Editing a nanobody against a Maritimibacter fibronectin-binding protein

Our target was a fibronectin-binding protein from Maritimibacter sp., or possibly one domain of it. Here is its sequence: MSRLFPALAFLLLATTYATAQSLAGQYDVWGRNLDGAAYEGTAEVRDDGRNVTIFWNTTAGVYSGTGARDGNLLLIDWGADYMVVYTVMDDGELHGTWADGYALDRLSPR

The site lay across several strands and their adjoining loops. Facing it was this starting nanobody: QVQLVESGGGLVQAGGSLRLSCAASGSTVSIKNAGWYRQAPGKQRELVAAIFYDDYINYADSVKGRFTLSRDNAKNTVYLQMNSLKPEDTAVYYCNVFYNGSYWGQGTQVTVSS

Co-folded model of the target and the binder:
Amino acid sequence: MSRLFPALAFLLLATTYATAQSLAGQYDVWGRNLDGAAYEGTAEVRDDGRNVTIFWNTTAGVYSGTGARDGNLLLIDWGADYMVVYTVMDDGELHGTWADGYALDRLSPR
Amino acid sequence: QVQLVESGGGLVQAGGSLRLSCAASGSTVSIKNAGWYRQAPGKQRELVAAIFYDDYINYADSVKGRFTLSRDNAKNTVYLQMNSLKPEDTAVYYCNVFYNGSYWGQGTQVTVSS
Repeated sequence: MSRLFPALAFLLLATTYATAQSLAGQYDVWGRNLDGAAYEGTAEVRDDGRNVTIFWNTTAGVYSGTGARDGNLLLIDWGADYMVVYTVMDDGELHGTWADGYALDRLSPR
Repeated sequence: QVQLVESGGGLVQAGGSLRLSCAASGSTVSIKNAGWYRQAPGKQRELVAAIFYDDYINYADSVKGRFTLSRDNAKNTVYLQMNSLKPEDTAVYYCNVFYNGSYWGQGTQVTVSS
């Protein structure tokens, strides 16, 4: 005497999660100092998922800084009184200010 | 106060070599970042090579494989070994050092004859 149990077929939906694109790479730099003087150069960005490190090589000199990303906000401590604050743009550019908002810095992916 | 002493420039024939030095003096400064820049007459100053606190080195494409940047932390000195020199390398070479601010040397002339 067999008991027949109705089989319920469950459709398993495979979900894929988009991961945030790494900021790592080479960038063109252009910006403005506190006095409004323009500068340009290159930067390397390292991004290990927790920390972001930037190496700037500009006409104003060589600098480096380390910080963290929070969503589209990137805060970089480079040893000055004020951090560089970048917004991560949809096109992959980093648009930033430094010196308490009085100076500009933009990183464009190469 | 940080003072920079650049040396090692001069006149050399194409294919020759020069070694530039940039010695930082003054208190107990510990160089975080250092770079060599160059400026030819009528041109903008450009990066040649930079070394950072973690020994990461960035070279301009025009000098990769020919120039070697190094430092001696005990002497607070940064070196640029320039091999296979070309007339296009003719410029005034400037040392830039970051410690608690950015400091520039007075420049040293490199002239490469064809």

On the target, keep an eye on the charged pair Glu44 and Arg46, the stretch from Phe55 to Ser64, and the loop at Trp78 and Gly79. Numbering is sequential along each chain, with no antibody scheme, and every edited residue is the binder's. All the structures and binding outcomes here were computed, and none was measured. Each round began from the best design so far, the working design, and its edits were dropped unless I say they were kept.

We began with Phe52 to Tyr, in CDR2. The phenylalanine rested against the target's Phe55, Asn57 and Val62. Against the starting design, this edit was predicted to make a better binder. The tyrosine stayed on Phe55 and added a hydrogen bond to the target's Trp56 backbone, so its hydroxyl probably supplied a polar anchor while the ring went on packing. Tyr52 was kept.

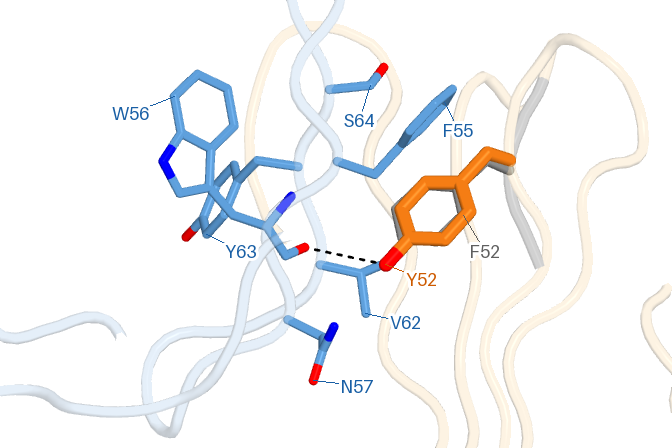
Phe52 to Tyr near target Phe55 and Trp56, with the old side chain gray, the new one orange and target residues blue. Each close-up shows one of several predicted models, with close polar atoms joined by dashes; only those that persist from model to model count as bonds in the text.

Round two paired Asn33 to Ser with Ala34 to Tyr, in CDR1. Asn33 touched the target's Val62 and hydrogen-bonded to its Ser64, while Ala34 only grazed Val62. In the model, this variant looked like a far worse binder than the working design. It could not be placed reliably on the target. Serine's shorter reach or tyrosine's bulk could have been responsible.

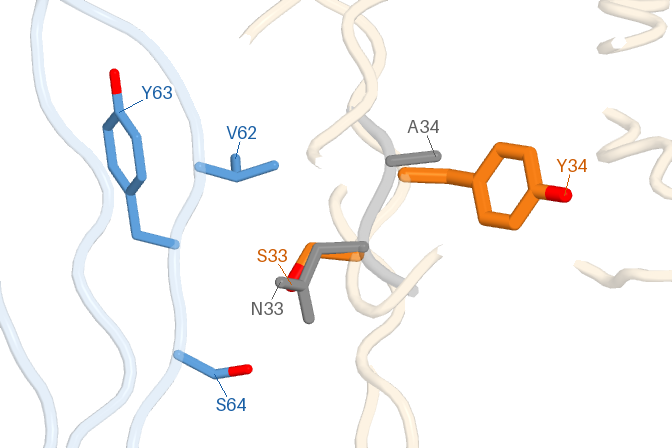
Asn33 to Ser and Ala34 to Tyr near target Val62, Tyr63 and Ser64.

Next came Lys32 to Asn in CDR1 and Tyr56 to Arg in CDR2. Lys32 brushed the target's Ser64, Trp78 and Gly79. Tyr56 lay against its Glu44, Arg46 and Phe55, hydrogen-bonding to Glu44. With these swapped in, predicted binding ended up far weaker. Asn32 made no lasting contact. Arg56 kept the packing and formed a salt bridge with Glu44, but sat close to the positive Arg46, and that repulsion may have contributed.

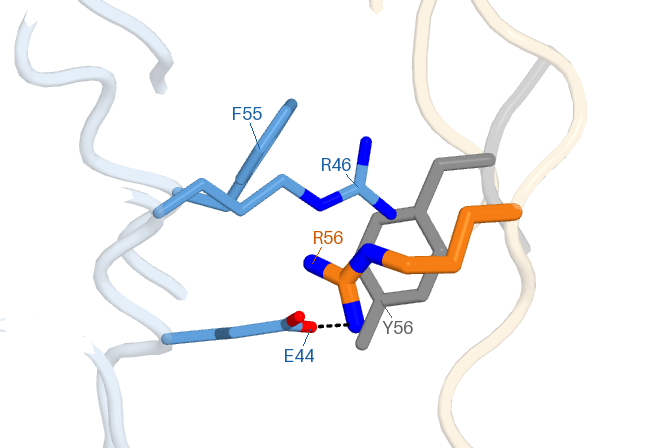
Tyr56 to Arg near target Glu44, Arg46 and Phe55.

Round four tried Tyr52 to Asn, replacing the residue that met the target's Phe55 and Trp56 backbone. Against the working design, this was predicted to leave a much poorer binder. No convincing bound arrangement emerged, suggesting that a hydrogen-bonding group could not stand in for the aromatic ring.

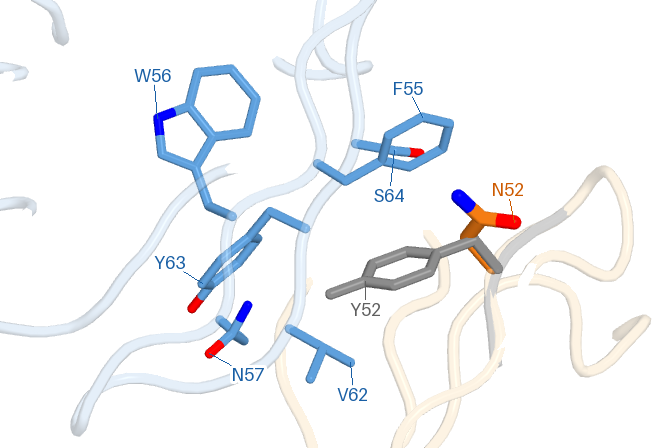
Tyr52 to Asn near target Phe55 and Trp56.

Round five combined Tyr52 to Gly with Tyr56 to Arg. Both tyrosines leaned on the target's Phe55, and they bonded to its Trp56 backbone and Glu44, respectively. The modelled variant looked like a far worse binder, and its position was uncertain. Removing both rings probably left Phe55 poorly covered, though their shares could not be separated.

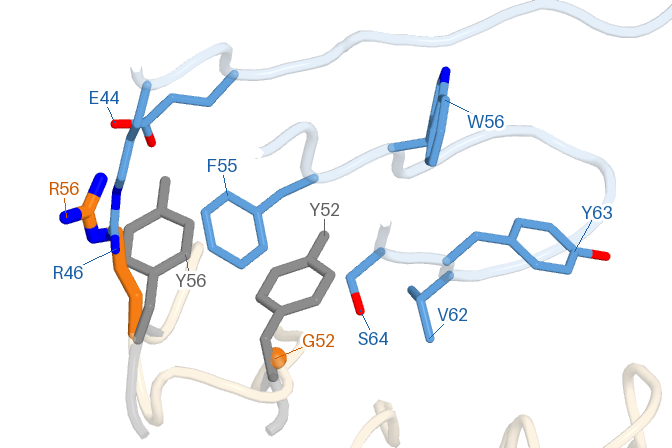
Tyr52 to Gly and Tyr56 to Arg near target Glu44, Arg46, Phe55 and Trp56.

Then came Tyr56 to Val on its own, at the contact with the target's Glu44, Arg46 and Phe55. With valine in, the binder ended up far weaker in the prediction, with no dependable placement. Valine is short and has no hydroxyl, so it presumably could neither span that patch nor bond to Glu44.

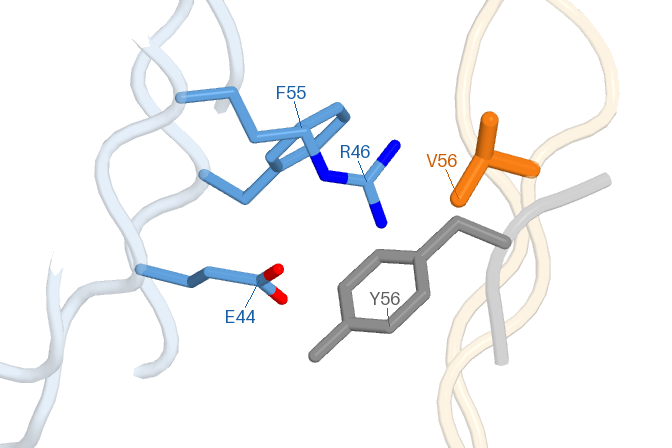
Tyr56 to Val near target Glu44, Arg46 and Phe55.

Round seven moved to CDR3 with Asn96 to Leu. The asparagine hydrogen-bonded to the backbone of the target's Val62. This edit was predicted to leave a much poorer binder than the working design, and the complex was poorly defined. Leucine is about the same size but its side chain cannot hydrogen-bond, so it likely left that backbone group without a partner.

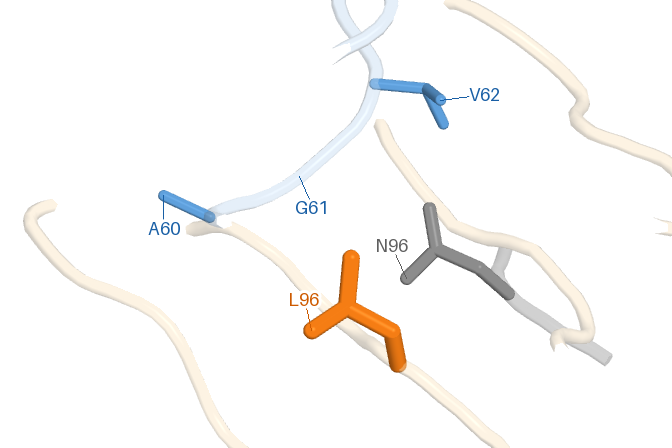
Asn96 to Leu near target Ala60, Gly61 and Val62.

Round eight was Lys32 to Phe, where the lysine lightly touched the target's Ser64, Trp78 and Gly79. In the model, this variant looked like a worse binder. The ring found no steady partner, and elsewhere the binder's Ser102 lost contact with the target's Tyr63. Perhaps a flexible, charged side chain suited this edge better, but the contacts did not establish why.

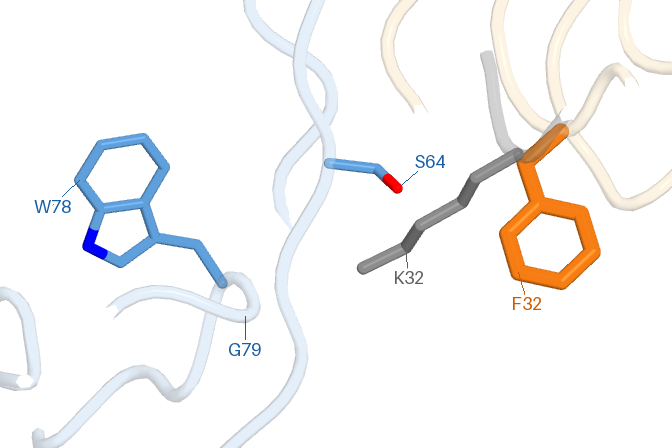
Lys32 to Phe near target Ser64, Trp78 and Gly79.

Back in CDR2, round nine made Asp54 to Gly and Tyr56 to Gln. Asp54 formed a salt bridge with the target's Arg46, Tyr56 bonded to its Glu44, and both touched its Phe55. With the pair swapped in, computed binding ended up far weaker. The model offered no trustworthy complex, plausibly because a complementary charge and a ring had left the same patch together.

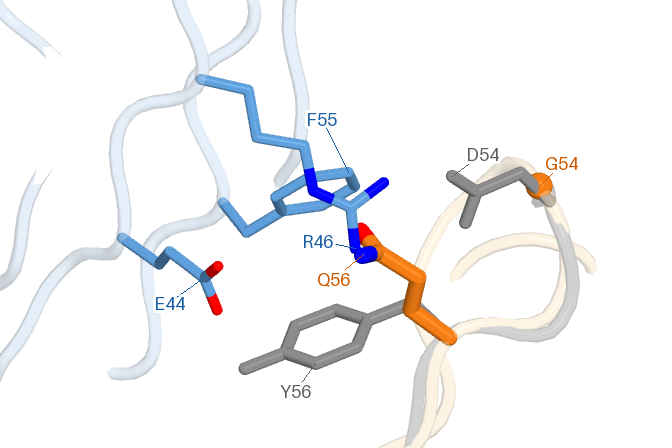
Asp54 to Gly and Tyr56 to Gln near target Glu44, Arg46 and Phe55.

Round ten joined Tyr56 to Phe with Phe98 to Met. Tyr56 spanned the target's Glu44, Arg46 and Phe55, while Phe98, in CDR3, lay on its Tyr63. Against the working design, these edits were predicted to give a much poorer binder. Phe56 touched only Phe55, and Met98 met the target's Gly61 and Tyr63. The binder also shifted. Its Asn33 traded the bond to Ser64 for backbone bonds to the target's Ser64 and Trp78, its Leu47 reached the target's Val62, and its Tyr37 lost a bond to Gly61 and packing against Val62. The missing hydroxyl may have loosened the hold on Glu44, but the methionine could have mattered too.

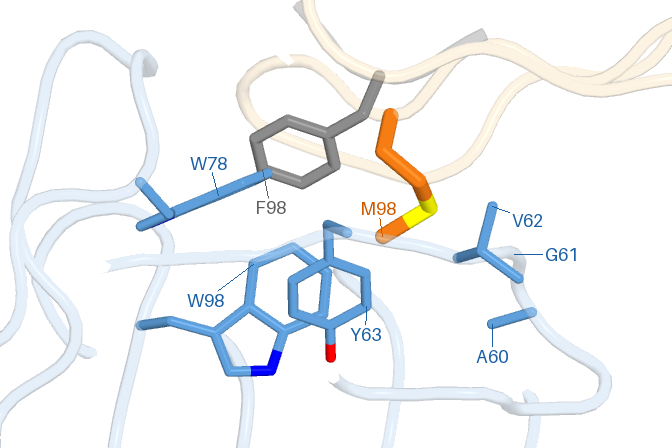
Phe98 to Met near target Gly61, Tyr63 and Trp78.

Round eleven brought Gly35 to Asp in CDR1 and Ser102 to Arg in CDR3. Gly35 just reached the target's Val62, and Ser102 sat against its Tyr63. The modelled variant looked like a far worse binder, with no clear way of docking. A charge beside the nonpolar valine may have been costly, as may the arginine's bulk.

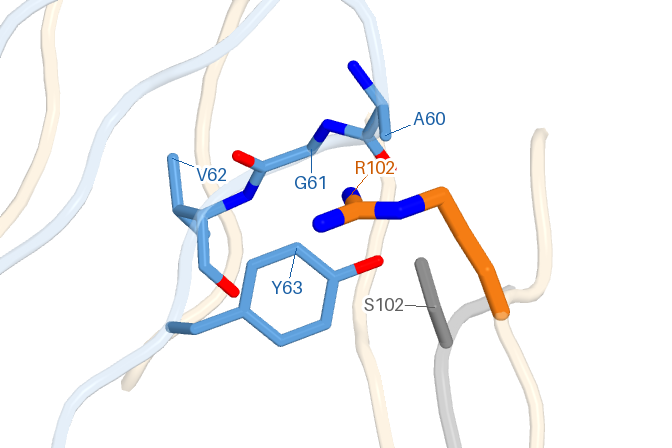
Ser102 to Arg near target Ala60, Gly61, Val62 and Tyr63.

Round twelve changed only Gly35 to Ser, at that same glancing contact with the target's Val62. With serine in, predicted binding ended up far weaker, and the binder could not be positioned with confidence. Perhaps there was no room for even a small side chain, or the binder's backbone needed glycine's flexibility.

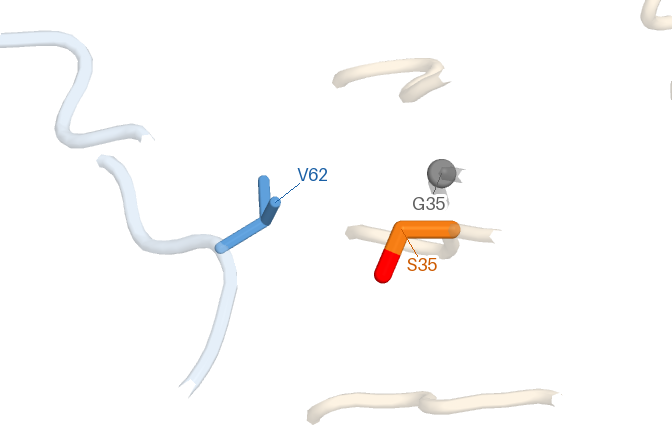
Gly35 to Ser near target Val62.

Next were Lys32 to Tyr and Phe98 to Leu. The lysine skimmed the target's Ser64, Trp78 and Gly79, and the phenylalanine pressed on its Tyr63. Together the edits were predicted to leave a much poorer binder than the working design. There was no reliable structure to inspect. Losing ring-to-ring packing was a plausible cause, although a ring at position 32 had already been unfavorable alone.

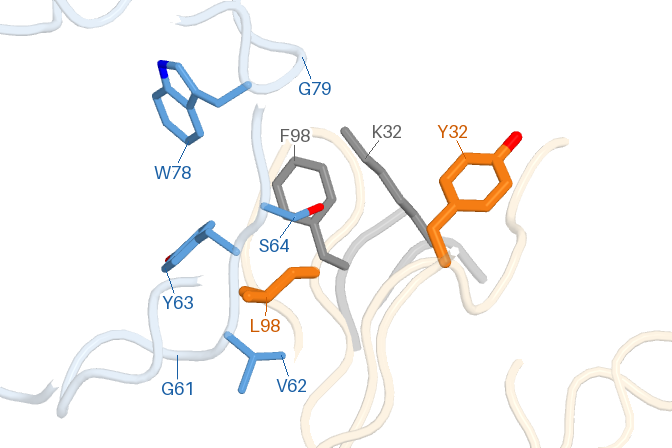
Lys32 to Tyr and Phe98 to Leu near target Tyr63, Ser64, Trp78 and Gly79.

Round fourteen paired Asn33 to Ser with Tyr56 to Glu. Asn33 held the target's Val62 and Ser64, and Tyr56 its Glu44, Arg46 and Phe55. In the model, this variant looked like a far worse binder. Ser33 stayed on Val62 and bonded to its backbone instead of to Ser64, while the binder's Tyr52 lost its bond to the target's Trp56. Glu56 formed a salt bridge with Arg46 but sat near the negative Glu44 and left Phe55. Notice how this mirrored the arginine: either charge at position 56 met a like charge, which may be why neutral tyrosine suited it.

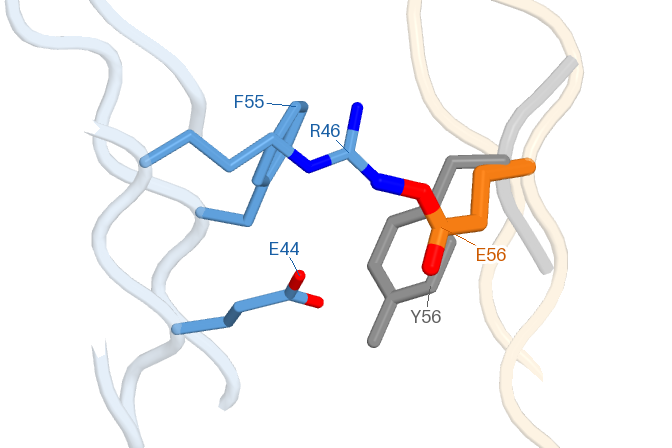
Tyr56 to Glu near target Glu44, Arg46 and Phe55.

Round fifteen made Asn96 to Arg and Phe98 to Thr, at the CDR3 contacts with the target's Val62 backbone and Tyr63 ring. With both swapped in, expected binding ended up far weaker, and the bound geometry was unresolved. Arginine was probably too long to reproduce the backbone bond, and threonine may have been too small to cover the ring.

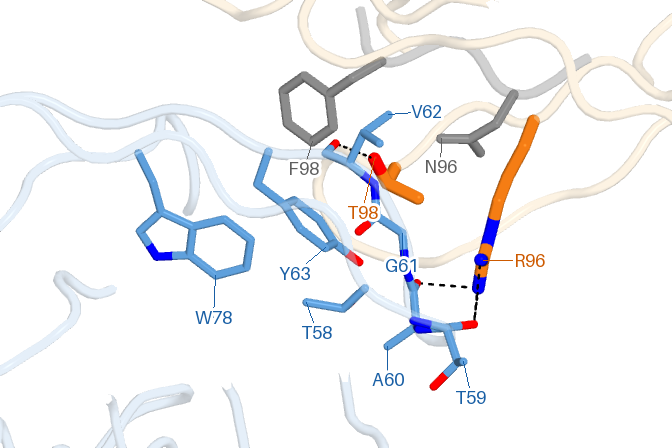
Asn96 to Arg and Phe98 to Thr near target Gly61, Val62 and Tyr63.

Round sixteen tried Tyr52 to Thr, again at the contact with the target's Phe55 and Trp56 backbone. Against the working design, it was predicted to leave a much poorer binder. As with asparagine, no credible complex appeared, strengthening the inference that this position needed a ring.

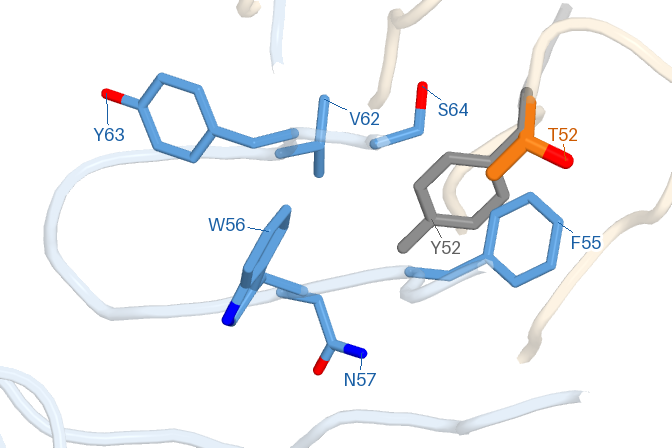
Tyr52 to Thr near target Phe55 and Trp56.

Round seventeen was Ser102 to His, where the serine touched the target's Tyr63. The modelled variant looked like a worse binder. Yet histidine lay along the target from Ala60 to Tyr63 and hydrogen-bonded to the Ala60 backbone. Those contacts did not explain the result, a reminder that touching more of the target need not help.

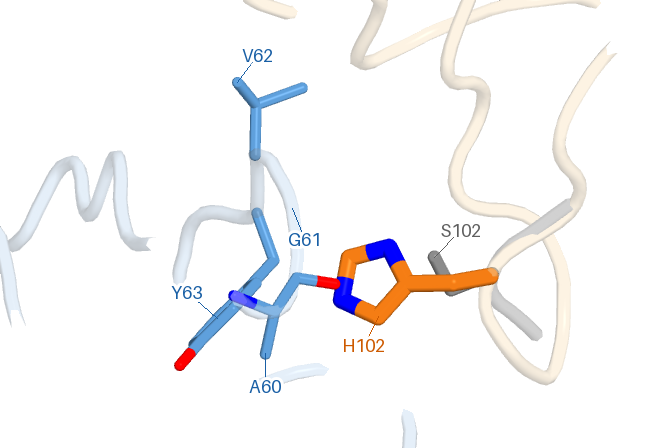
Ser102 to His near target Ala60, Gly61, Val62 and Tyr63.

Round eighteen combined Tyr53 to His in CDR2 with Tyr99 to Leu in CDR3. Tyr53 rested on the target's Phe55 and Ser64, while Tyr99 had no consistent target contact. With these swapped in, the binder ended up stronger in the prediction, and both edits were kept. His53 left Phe55 but stayed on Ser64 and hydrogen-bonded to it, and Leu99 found no steady partner. The binder's Tyr52, Phe98 and Trp104 gained packing against the target's Ser64, Gly79 and Ala60, respectively, although Tyr52 lost its bond to Trp56. The new bond and closer seating may have helped, but neither edit was tested alone.

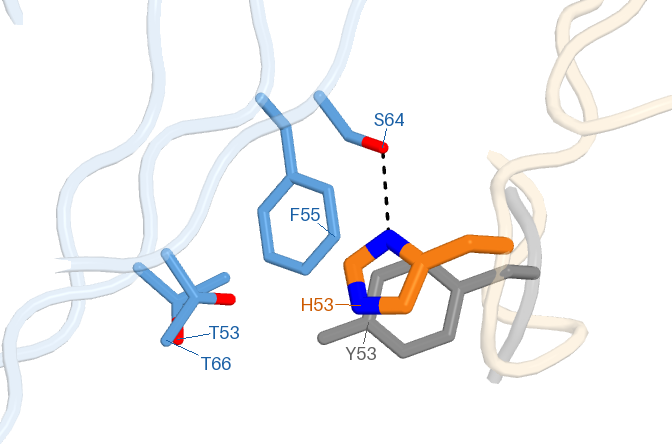
Tyr53 to His near target Thr53, Phe55, Ser64 and Thr66.

That gave the best design overall, carrying Phe52 to Tyr, Tyr53 to His and Tyr99 to Leu. It was predicted to bind far better than the start, with moderate confidence in the modelled interface. Here is its sequence: QVQLVESGGGLVQAGGSLRLSCAASGSTVSIKNAGWYRQAPGKQRELVAAIYHDDYINYADSVKGRFTLSRDNAKNTVYLQMNSLKPEDTAVYYCNVFLNGSYWGQGTQVTVSS

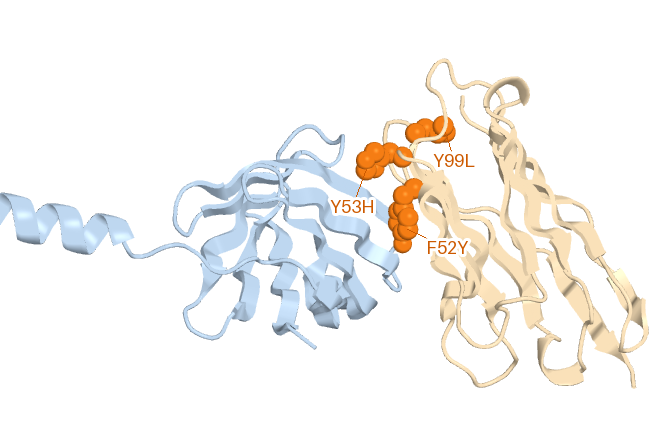
The whole final complex, with the target pale blue, the binder pale orange and side chains that differ from the start as orange spheres.

So what did this target want from a binder? The predictions favored aromatic rings at binder positions 52 and 56, around the target's Phe55. Tyrosine did best at both, though the bond from Tyr52 to the target's Trp56 appeared dispensable. Tyr56 offered a neutral hydrogen-bond partner to the target's Glu44, while the binder's Asp54 paired with Arg46. Histidine at 53, bonding to the target's Ser64, was favored together with leucine at 99.

Along the target's Gly61 to Ser64, the favored design used polar side chains for hydrogen bonds, namely the binder's Asn96, Asn33 and unedited framework Tyr37, with its Phe98 ring against Tyr63. Of these, only Asn96 was tested alone. The predictions also preferred glycine at 35, serine at 102 and lysine at 32, which in the final model bonded to the target's backbone at Ser64 and Trp78.

They argued against small replacements for the tyrosines at 52 and 56, a nonpolar residue at 96, a ring at 32, and added bulk at 35 or 102. On the evidence of paired edits, they also discouraged either charge at 56, where the target held a positive and a negative residue side by side.